Antibody Fv substitutions against the Vps27 VHS domain

The target was the VHS domain of vacuolar protein sorting-associated protein 27 from Mycosarcoma maydis.

Target sequence: SEMLPVGSEDIALNLEICDQVRAKQVPAKQAMQVLKRRLSHKNPNVVLLALGLTDICIKNGGDHFLQQVASREFMDNLLSVLRNPAGVNNDVKNKALGLIQNWSQIAQAKPAHMSYITDIYQQLKSDDQFDF

Starting Fv, with VH and VL each numbered sequentially: VH: QVQLVQSGAEVKKPGSSVKVSCKASGYRFTTYVISWVRQAPGQGLEWMGRIDLLLGTINYAQKFQGRVTITADKSTSTAYMELSSLRSEDTAVYYCAREPLIPGLFNYLLYWGQGTTVTVSS VL: QSVLTQPPSASGTPGQRVTISCSGSSSIMGRYGINWYQQLPGTAPKLLIYDDRKRRRGVPDRFSGSKSGTSASLAISGLQSEDEADYYCAAFDSSLVAWVFGGGIKLTVL

Computed backbone of the complex, before any changes:
Amino acid sequence: SEMLPVGSEDIALNLEICDQVRAKQVPAKQAMQVLKRRLSHKNPNVVLLALGLTDICIKNGGDHFLQQVASREFMDNLLSVLRNPAGVNNDVKNKALGLIQNWSQIAQAKPAHMSYITDIYQQLKSDDQFDF
Amino acid sequence: QVQLVQSGAEVKKPGSSVKVSCKASGYRFTTYVISWVRQAPGQGLEWMGRIDLLLGTINYAQKFQGRVTITADKSTSTAYMELSSLRSEDTAVYYCAREPLIPGLFNYLLYWGQGTTVTVSS
Amino acid sequence: QSVLTQPPSASGTPGQRVTISCSGSSSIMGRYGINWYQQLPGTAPKLLIYDDRKRRRGVPDRFSGSKSGTSASLAISGLQSEDEADYYCAAFDSSLVAWVFGGGIKLTVL
């Protein structure tokens, strides 16, 4: 089978999903759990797409979705994917690290209950996990 | 500031066991990996095993399989290494060391405990 | 099974450049990169270099790492008396989920 082009159709679908989460037509926790599961996929293109969709939903969804991404459930799963001893695709690693940085900055501008993701970012910085 | 503080020196007889502790502070203990490394007098570094507290997995060096047990107590942020059936060649300094949060495509041992001297003599 | 091999000693004089070597199989040398640790007498090892050539924060840039094929090197330029120490290379074996250390090199500053 042929792979569909990444980008054009996925962007429109991504925005529709994010609108449904923002309108509370899809519970934020259920949306997070679907994305969490896709991050564990063996195909790095599926993981990259899931990371991108998560990012779009954070930027276009309400604070309820951001709270779910900042949670231990989502973040520990993402860390587990990145800690795979067999290695992780370099594009997945780079995208995930950049998103953790960006999401942490967004979370810092919000009220309490999101300290876990900002703490992860600070731990990654202290561990020299970002290229400088 | 990340710290790993180990238990004090021990003198043991052959055939007994020793349990060394490593108390962590300054980071989220339950999301990291702790490795144990020993060094006999005048010798090099020898890895013994690791516990990944996030994944819940434990791996032992083949040389120590069956004699080493690595555990952790999340409530006290303390990792333990127990070595049984001690012999004189187990005389060494035992270190705990922490891996980075995301080992990814590379890994390293960034923070080390001060070491625990274990002497096995009759 | 995986082994990292280092010569037992090296020496240099202050101000010179010294190169410390480490070799191993292609599998261990190529996967997670090579670390270099410095160990002063009576102290725990200190991370200097990871991923072949990346310096840990606070490590002077006179310490540099490189790797070519199955051989890795730590170069110390502008050698100083405080550089007298044991130096270990290390690698993480992803198939065994295990660390491997070289035997160590005792560096003497004459």

Every structure and every change in binding described here was computed, and none was measured.

1. The first mutant carried VH p.Tyr32His in CDR-H1, where tyrosine lay against target Gln123 and hydrogen-bonded to it and to Asp127. Predicted affinity was essentially unchanged, so the starting design remained the parent, the best design so far. Histidine kept only the bond to Gln123, and new VL contacts with target Asp131 may have offset the loss.

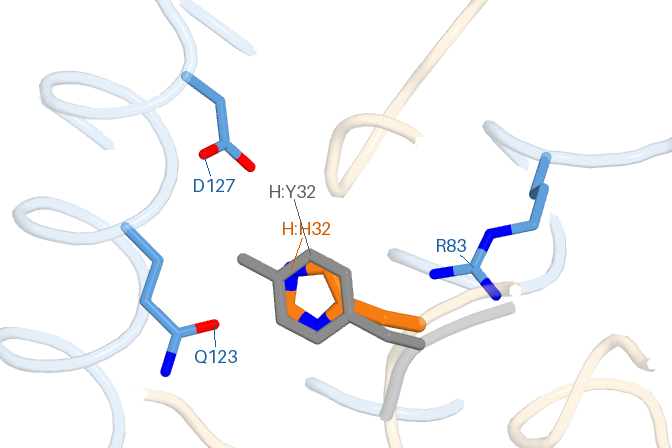
VH p.Tyr32His, with the old side chain in gray, the new one in orange, and target Arg83, Gln123 and Asp127 in blue. The close-ups each come from a single predicted structure, whose polar contacts are dashed; the text counts only contacts that most of the models share.

2. VH p.Leu105Pro replaced a CDR-H3 leucine that rested on target Asn90. This mutant was a slightly better predicted binder and became the parent. Proline only grazed target Lys93, so the benefit may have come from loop shape rather than direct contact.

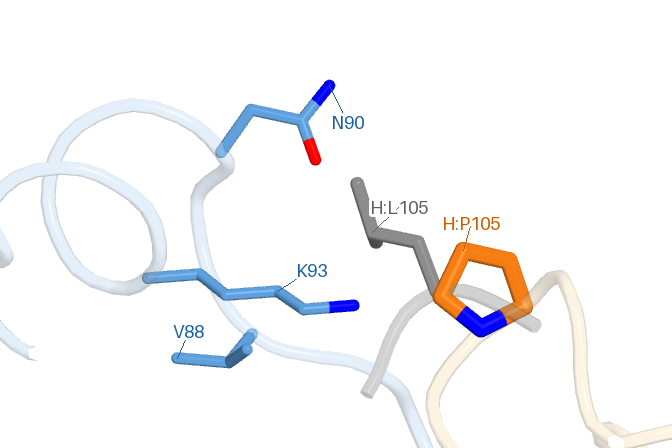
VH p.Leu105Pro with target Val88, Asn90 and Lys93.

3. In CDR-L2, VL p.Arg57Asp reversed the charge of a residue that formed a salt bridge with target Asp128 and bonded to the Lys125 backbone. The calculation showed no real preference, and the parent stayed. Aspartate sat near the like charge of Asp128, a repulsion perhaps softened by solvent or balanced by contacts gained elsewhere.

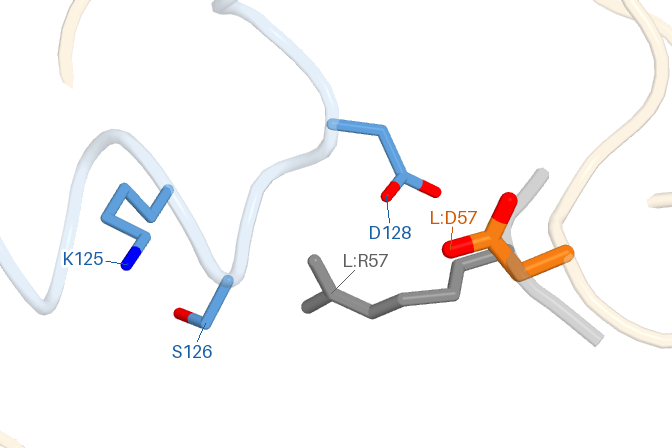
VL p.Arg57Asp with target Lys125, Ser126 and Asp128.

4. VH p.Arg28Val and p.Leu101Tyr came together. Arg28 in CDR-H1 had touched target Tyr116 and paired with Asp119, while Leu101 in CDR-H3 had nestled against target Leu79 and Leu124, its backbone bonding to Arg83 and Asp127. Predicted affinity was far lower, and the pair was discarded. The complex could not be modelled reliably. Tyrosine may have been too large and polar for the leucine's site, although its effect was not isolated.

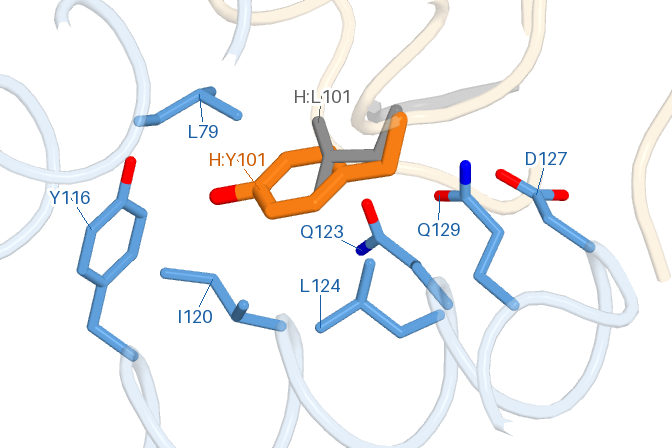
VH p.Leu101Tyr with target residues including Leu79, Ile120 and Leu124.

5. VH p.Arg28Gln neutralized the same arginine beside target Tyr116 and Asp119. Predicted affinity hardly moved, and the parent was retained. Glutamine hydrogen-bonded to Asp119 and, through its backbone, to target Gln123, suggesting that neutral contacts could stand in for the salt bridge.

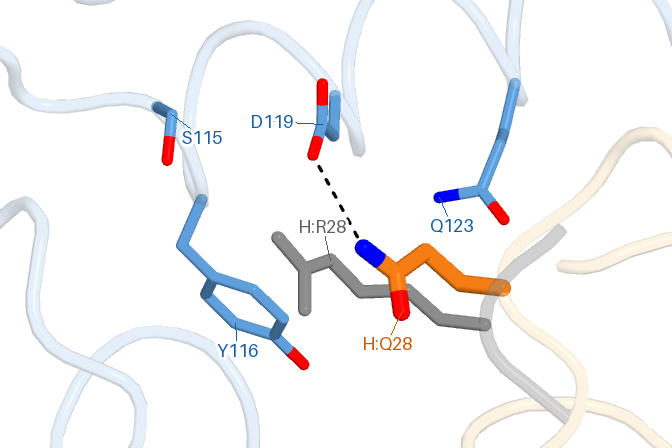
VH p.Arg28Gln with target Tyr116, Asp119 and Gln123.

6. VH p.Thr30Asn and p.Leu55Asp altered a CDR-H1 threonine bonded to target Arg72 and a CDR-H2 leucine lying over target Ser80 and Arg83. The pair was disfavored by the calculation and dropped. Asn30 found no stable partner, and Asp55 merely brushed Ser80, forming no salt bridge with Arg83. Either the lost hydrogen bond or the lost nonpolar packing could have been responsible.

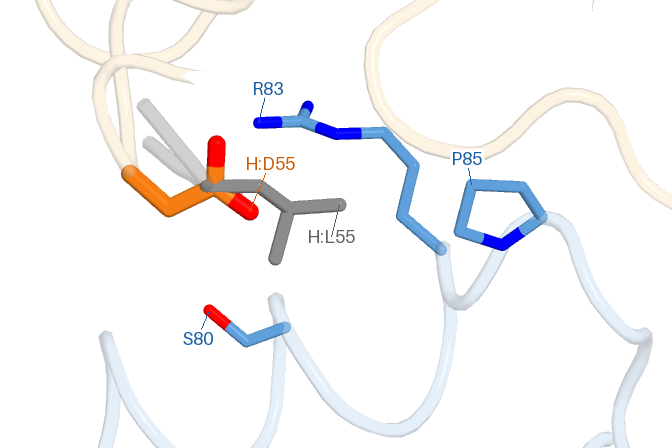
VH p.Leu55Asp with target Ser80, Arg83 and Pro85.

7. VH p.Thr30Asn was next combined with VH p.Tyr32Phe, removing the hydroxyl groups that bonded to target Arg72 and to Gln123 and Asp127, respectively. The mutant was about equal in predicted affinity and was not adopted. Asn30 scarcely reached Arg72, while Phe32 still leaned on Gln123. Those hydrogen bonds seemed dispensable, which pointed to VH p.Leu55Asp as the likelier liability in mutant 6.

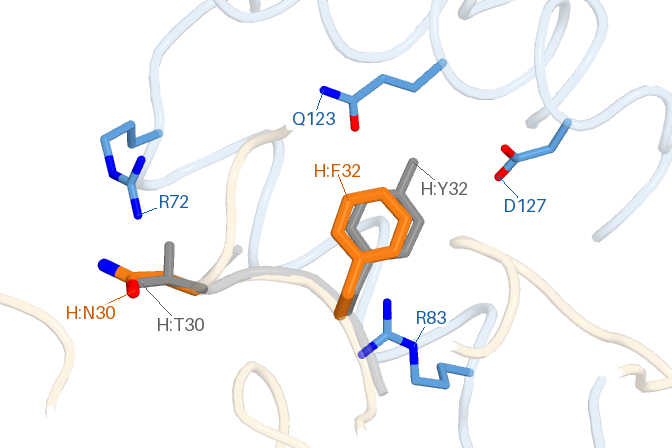
VH p.Tyr32Phe and p.Thr30Asn with target Arg72, Gln123 and Asp127.

8. VH p.Tyr108Lys exchanged a CDR-H3 tyrosine that hydrogen-bonded to the backbone of target Asp127. The substitution was expected to reduce affinity and was not kept. Lysine made only glancing contact with target Asp127, Asp128 and Gln129. A flexible positive charge near acidic residues apparently could not replace a well-placed ring and hydroxyl.

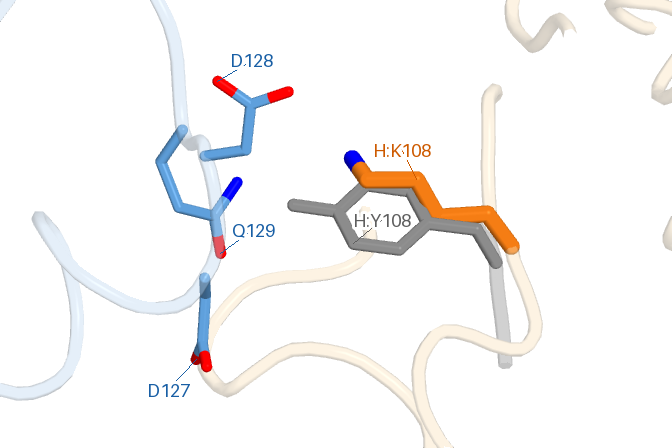
VH p.Tyr108Lys with target Asp127, Asp128 and Gln129.

9. VH p.Phe106Trp enlarged a CDR-H3 ring that lay against target Lys93. The result was a poorer predicted binder, so the parent stood. Tryptophan still met Lys93, but VH Tyr32 lost its bond to target Gln123 and VL Val97 left target Pro85. The extra bulk may have shifted neighboring loops.

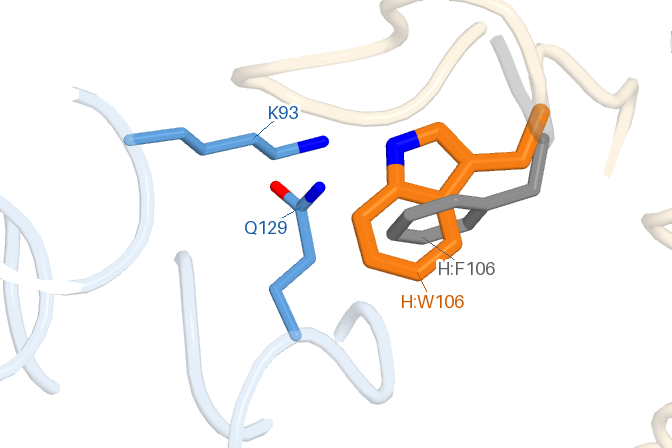
VH p.Phe106Trp with target Lys93 and Gln129.

10. VH p.Pro103Trp and p.Leu110Asn changed two CDR-H3 residues that touched target Arg83 and Asp127, respectively. Predicted affinity was lower, and neither was carried forward. Tryptophan spread across target Arg83, Asn84 and Pro85, but asparagine nearly lost Asp127, and VH Leu55 came away from target Ser80 and Arg83. The added surface probably did not repay the packing lost, though the two substitutions were not separated.

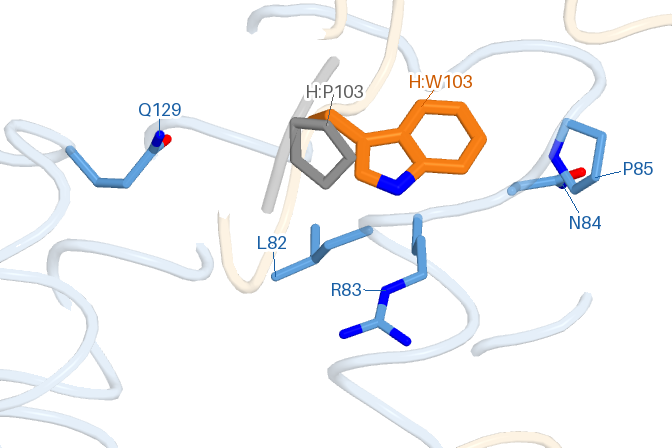
VH p.Pro103Trp with target residues including Arg83, Asn84 and Pro85.

11. VH p.Leu54Asn and p.Pro103Asn introduced two amides. Leu54 in CDR-H2 had covered target Asp76, Leu79 and Arg83, and Pro103 had also met Arg83. The calculation strongly disfavored this mutant, which was set aside. No trustworthy binding arrangement emerged, so the loss of nonpolar cover around Arg83 was only a possible explanation.

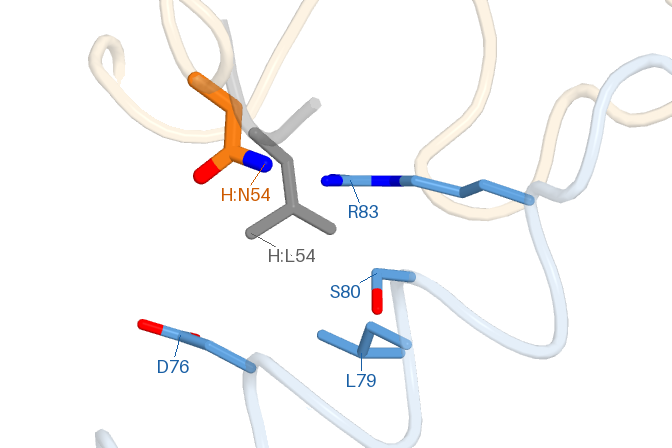
VH p.Leu54Asn with target Asp76, Leu79, Ser80 and Arg83.

12. VH p.Thr31Ile and p.Pro103Val changed two neighbors of target Arg83: Thr31 in CDR-H1 had bonded to it through the backbone, and Pro103 had pressed against it. The pair was expected to enhance affinity and gave the new parent. Both contacts persisted, while VH Leu101 gained target Ile120 and VH Gly104 and Pro105 engaged target Lys93. The branched nonpolar side chains may have seated the loops better, but neither could be credited alone.

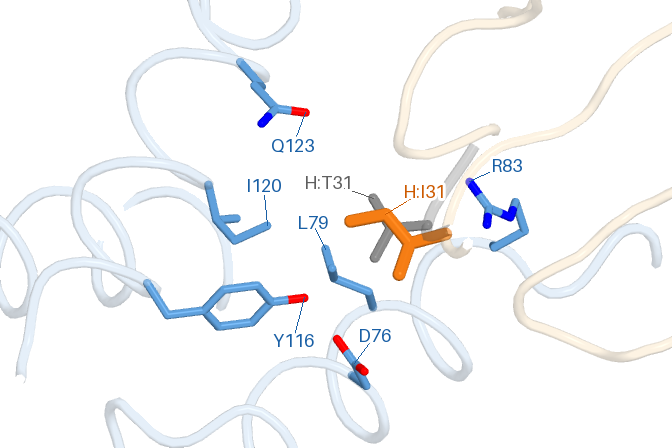
VH p.Thr31Ile with target residues including Leu79, Arg83 and Ile120.

13. VH p.Arg28Thr shortened the residue that touched target Tyr116 and paired with Asp119 while lying near the positive Arg72. Predicted affinity was higher, and this mutant became the parent. Threonine bonded to target Gln123 through both side chain and backbone. Relief of repulsion may have helped, but glutamine had also removed the charge, without benefit in an earlier parent, so a compact, branched shape perhaps mattered too.

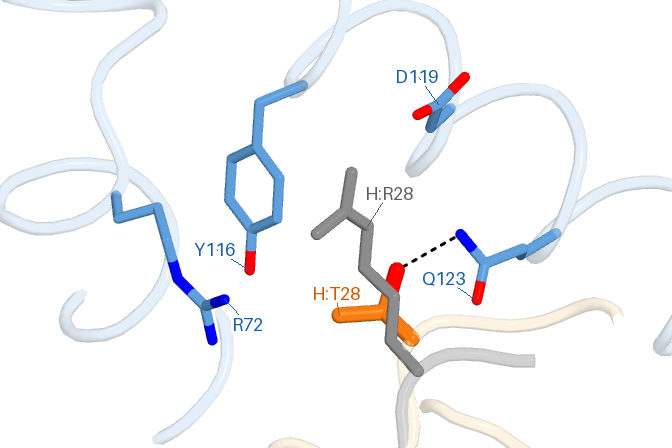
VH p.Arg28Thr with target Arg72, Tyr116, Asp119 and Gln123.

14. VH p.Thr28Ile and p.Ile31Leu revisited the residues bonded to target Gln123 and Arg83, respectively. The calculation rated the mutant about level with the parent, which was kept. Both backbone bonds survived, Ile28 lay against target Tyr116 and Gln123, and Leu31 reached target Leu79. New packing may have balanced the lost hydrogen bonds, including that of the threonine hydroxyl.

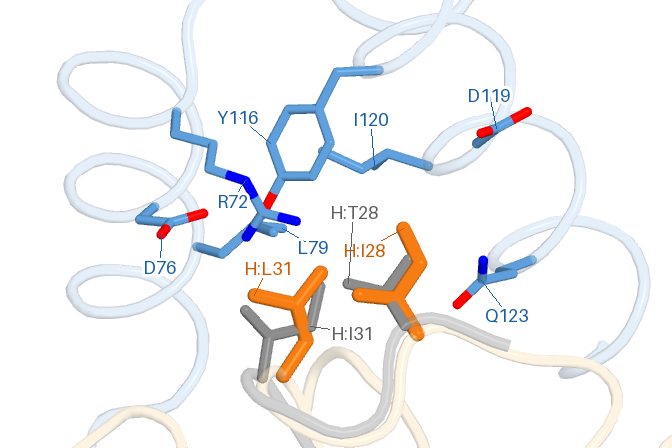
VH p.Ile31Leu and p.Thr28Ile with target residues including Leu79, Tyr116 and Gln123.

15. VH p.Leu54Trp placed a large ring where leucine had fitted against target Asp76, Leu79, Ser80 and Arg83. It was a far poorer predicted binder and was rejected. Tryptophan touched the same four residues, but VH Thr30, Ile31 and Leu55 lost contacts with target Arg72, Arg83 and Ser80, respectively. The ring probably wedged the adjacent residues away from this helix.

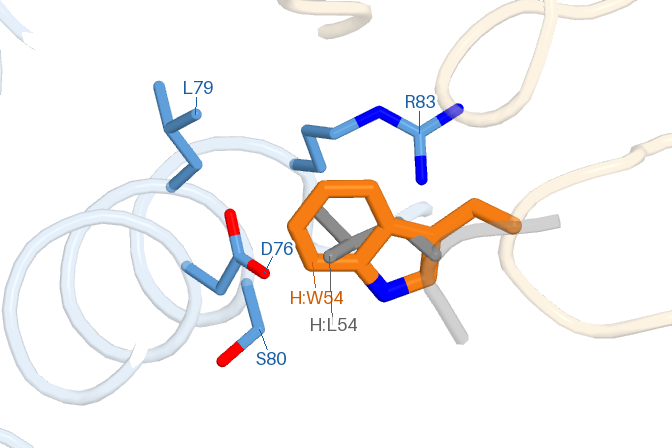
VH p.Leu54Trp with target Asp76, Leu79, Ser80 and Arg83.

16. VH p.Phe106Glu put an acid in place of a ring that, in this parent, only skimmed target Lys93 and Gln129. The substitution was favored by the calculation and carried forward. Glutamate had no persistent target contact, but VH Val103 gained a backbone-to-backbone bond with target Asn84, and VH Asp52 and Pro105 settled against target Arg83 and Ala86. Together with the tryptophan result, this suggested an indirect effect, in which CDR-H3 sat better without an aromatic group here.

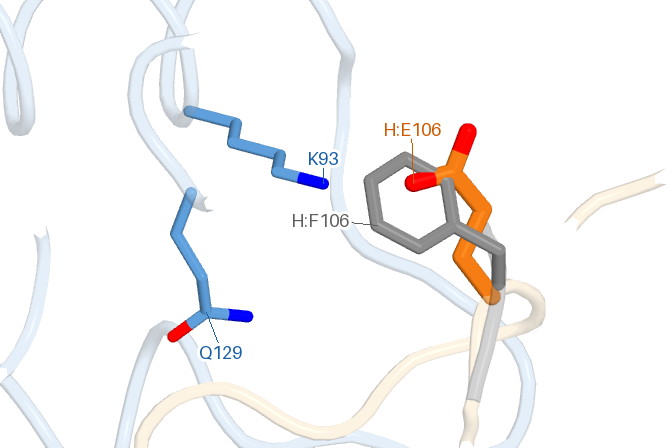
VH p.Phe106Glu with target Lys93 and Gln129.

17. VH p.Pro105Glu replaced the proline, which now rested on target Ala86 and Gly87. Predicted affinity stayed about the same, and the parent was unchanged. Glutamate made no lasting contact, while VL Lys54 gained a salt bridge with target Asp131. Direct packing from position 105 therefore seemed to matter little.

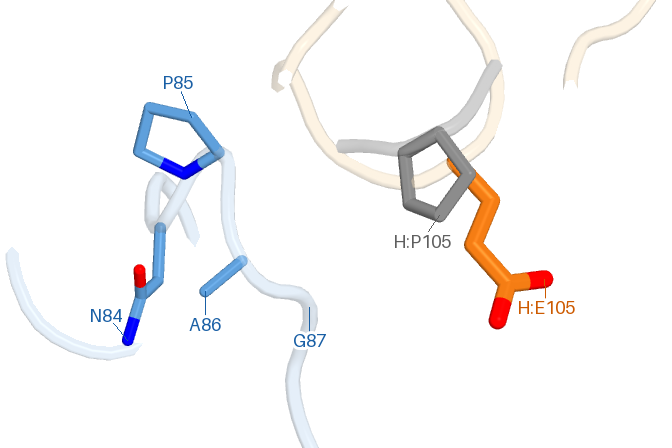
VH p.Pro105Glu with target Asn84, Pro85, Ala86 and Gly87.

The best design overall was mutant 16, whose predicted affinity was far higher than that of the starting Fv and whose interface was modelled with confidence. It carried VH p.Arg28Thr, p.Thr31Ile, p.Pro103Val, p.Leu105Pro and p.Phe106Glu, with VL unchanged.

Final Fv: VH: QVQLVQSGAEVKKPGSSVKVSCKASGYTFTIYVISWVRQAPGQGLEWMGRIDLLLGTINYAQKFQGRVTITADKSTSTAYMELSSLRSEDTAVYYCAREPLIVGPENYLLYWGQGTTVTVSS VL: QSVLTQPPSASGTPGQRVTISCSGSSSIMGRYGINWYQQLPGTAPKLLIYDDRKRRRGVPDRFSGSKSGTSASLAISGLQSEDEADYYCAAFDSSLVAWVFGGGIKLTVL

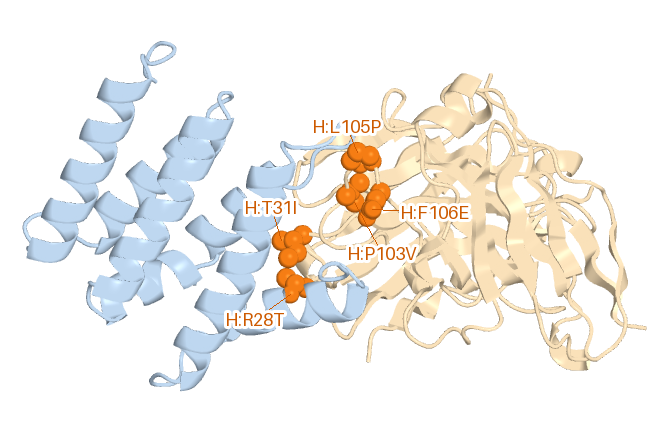
The whole final complex, with the target in pale blue, the binder in pale orange and the side chains that differ from the start as orange spheres.

The predictions favored a binder that surrounded target Arg83 and its helix with medium-sized nonpolar side chains: leucines at VH 54 and 55, and the jointly introduced VH Ile31 and Val103, with VH Asp52 supplying a salt bridge. VH Leu101 and Ile102 covered the hydrophobic patch of target Leu79, Leu82, Leu97, Ile120 and Leu124. Target Asp127 and Asp128 were met by arginines and tyrosines, namely VH Arg98 and Tyr108 and VL Tyr50 and Arg56. At the margins, the calculation preferred a compact, uncharged residue at VH 28 and glutamate over an aromatic ring at VH 106, while VH 32, VH 105 and VL 57 tolerated change.

The predictions argued against tryptophan at VH 54 or 106 and lysine at VH 108. On the weaker evidence of paired substitutions, they also argued against large rings at VH 101 or 103 and small polar residues at VH 54, 55, 103 or 110. Preserving the fit of the neighboring loops appeared to count for more than adding bulk or a complementary charge.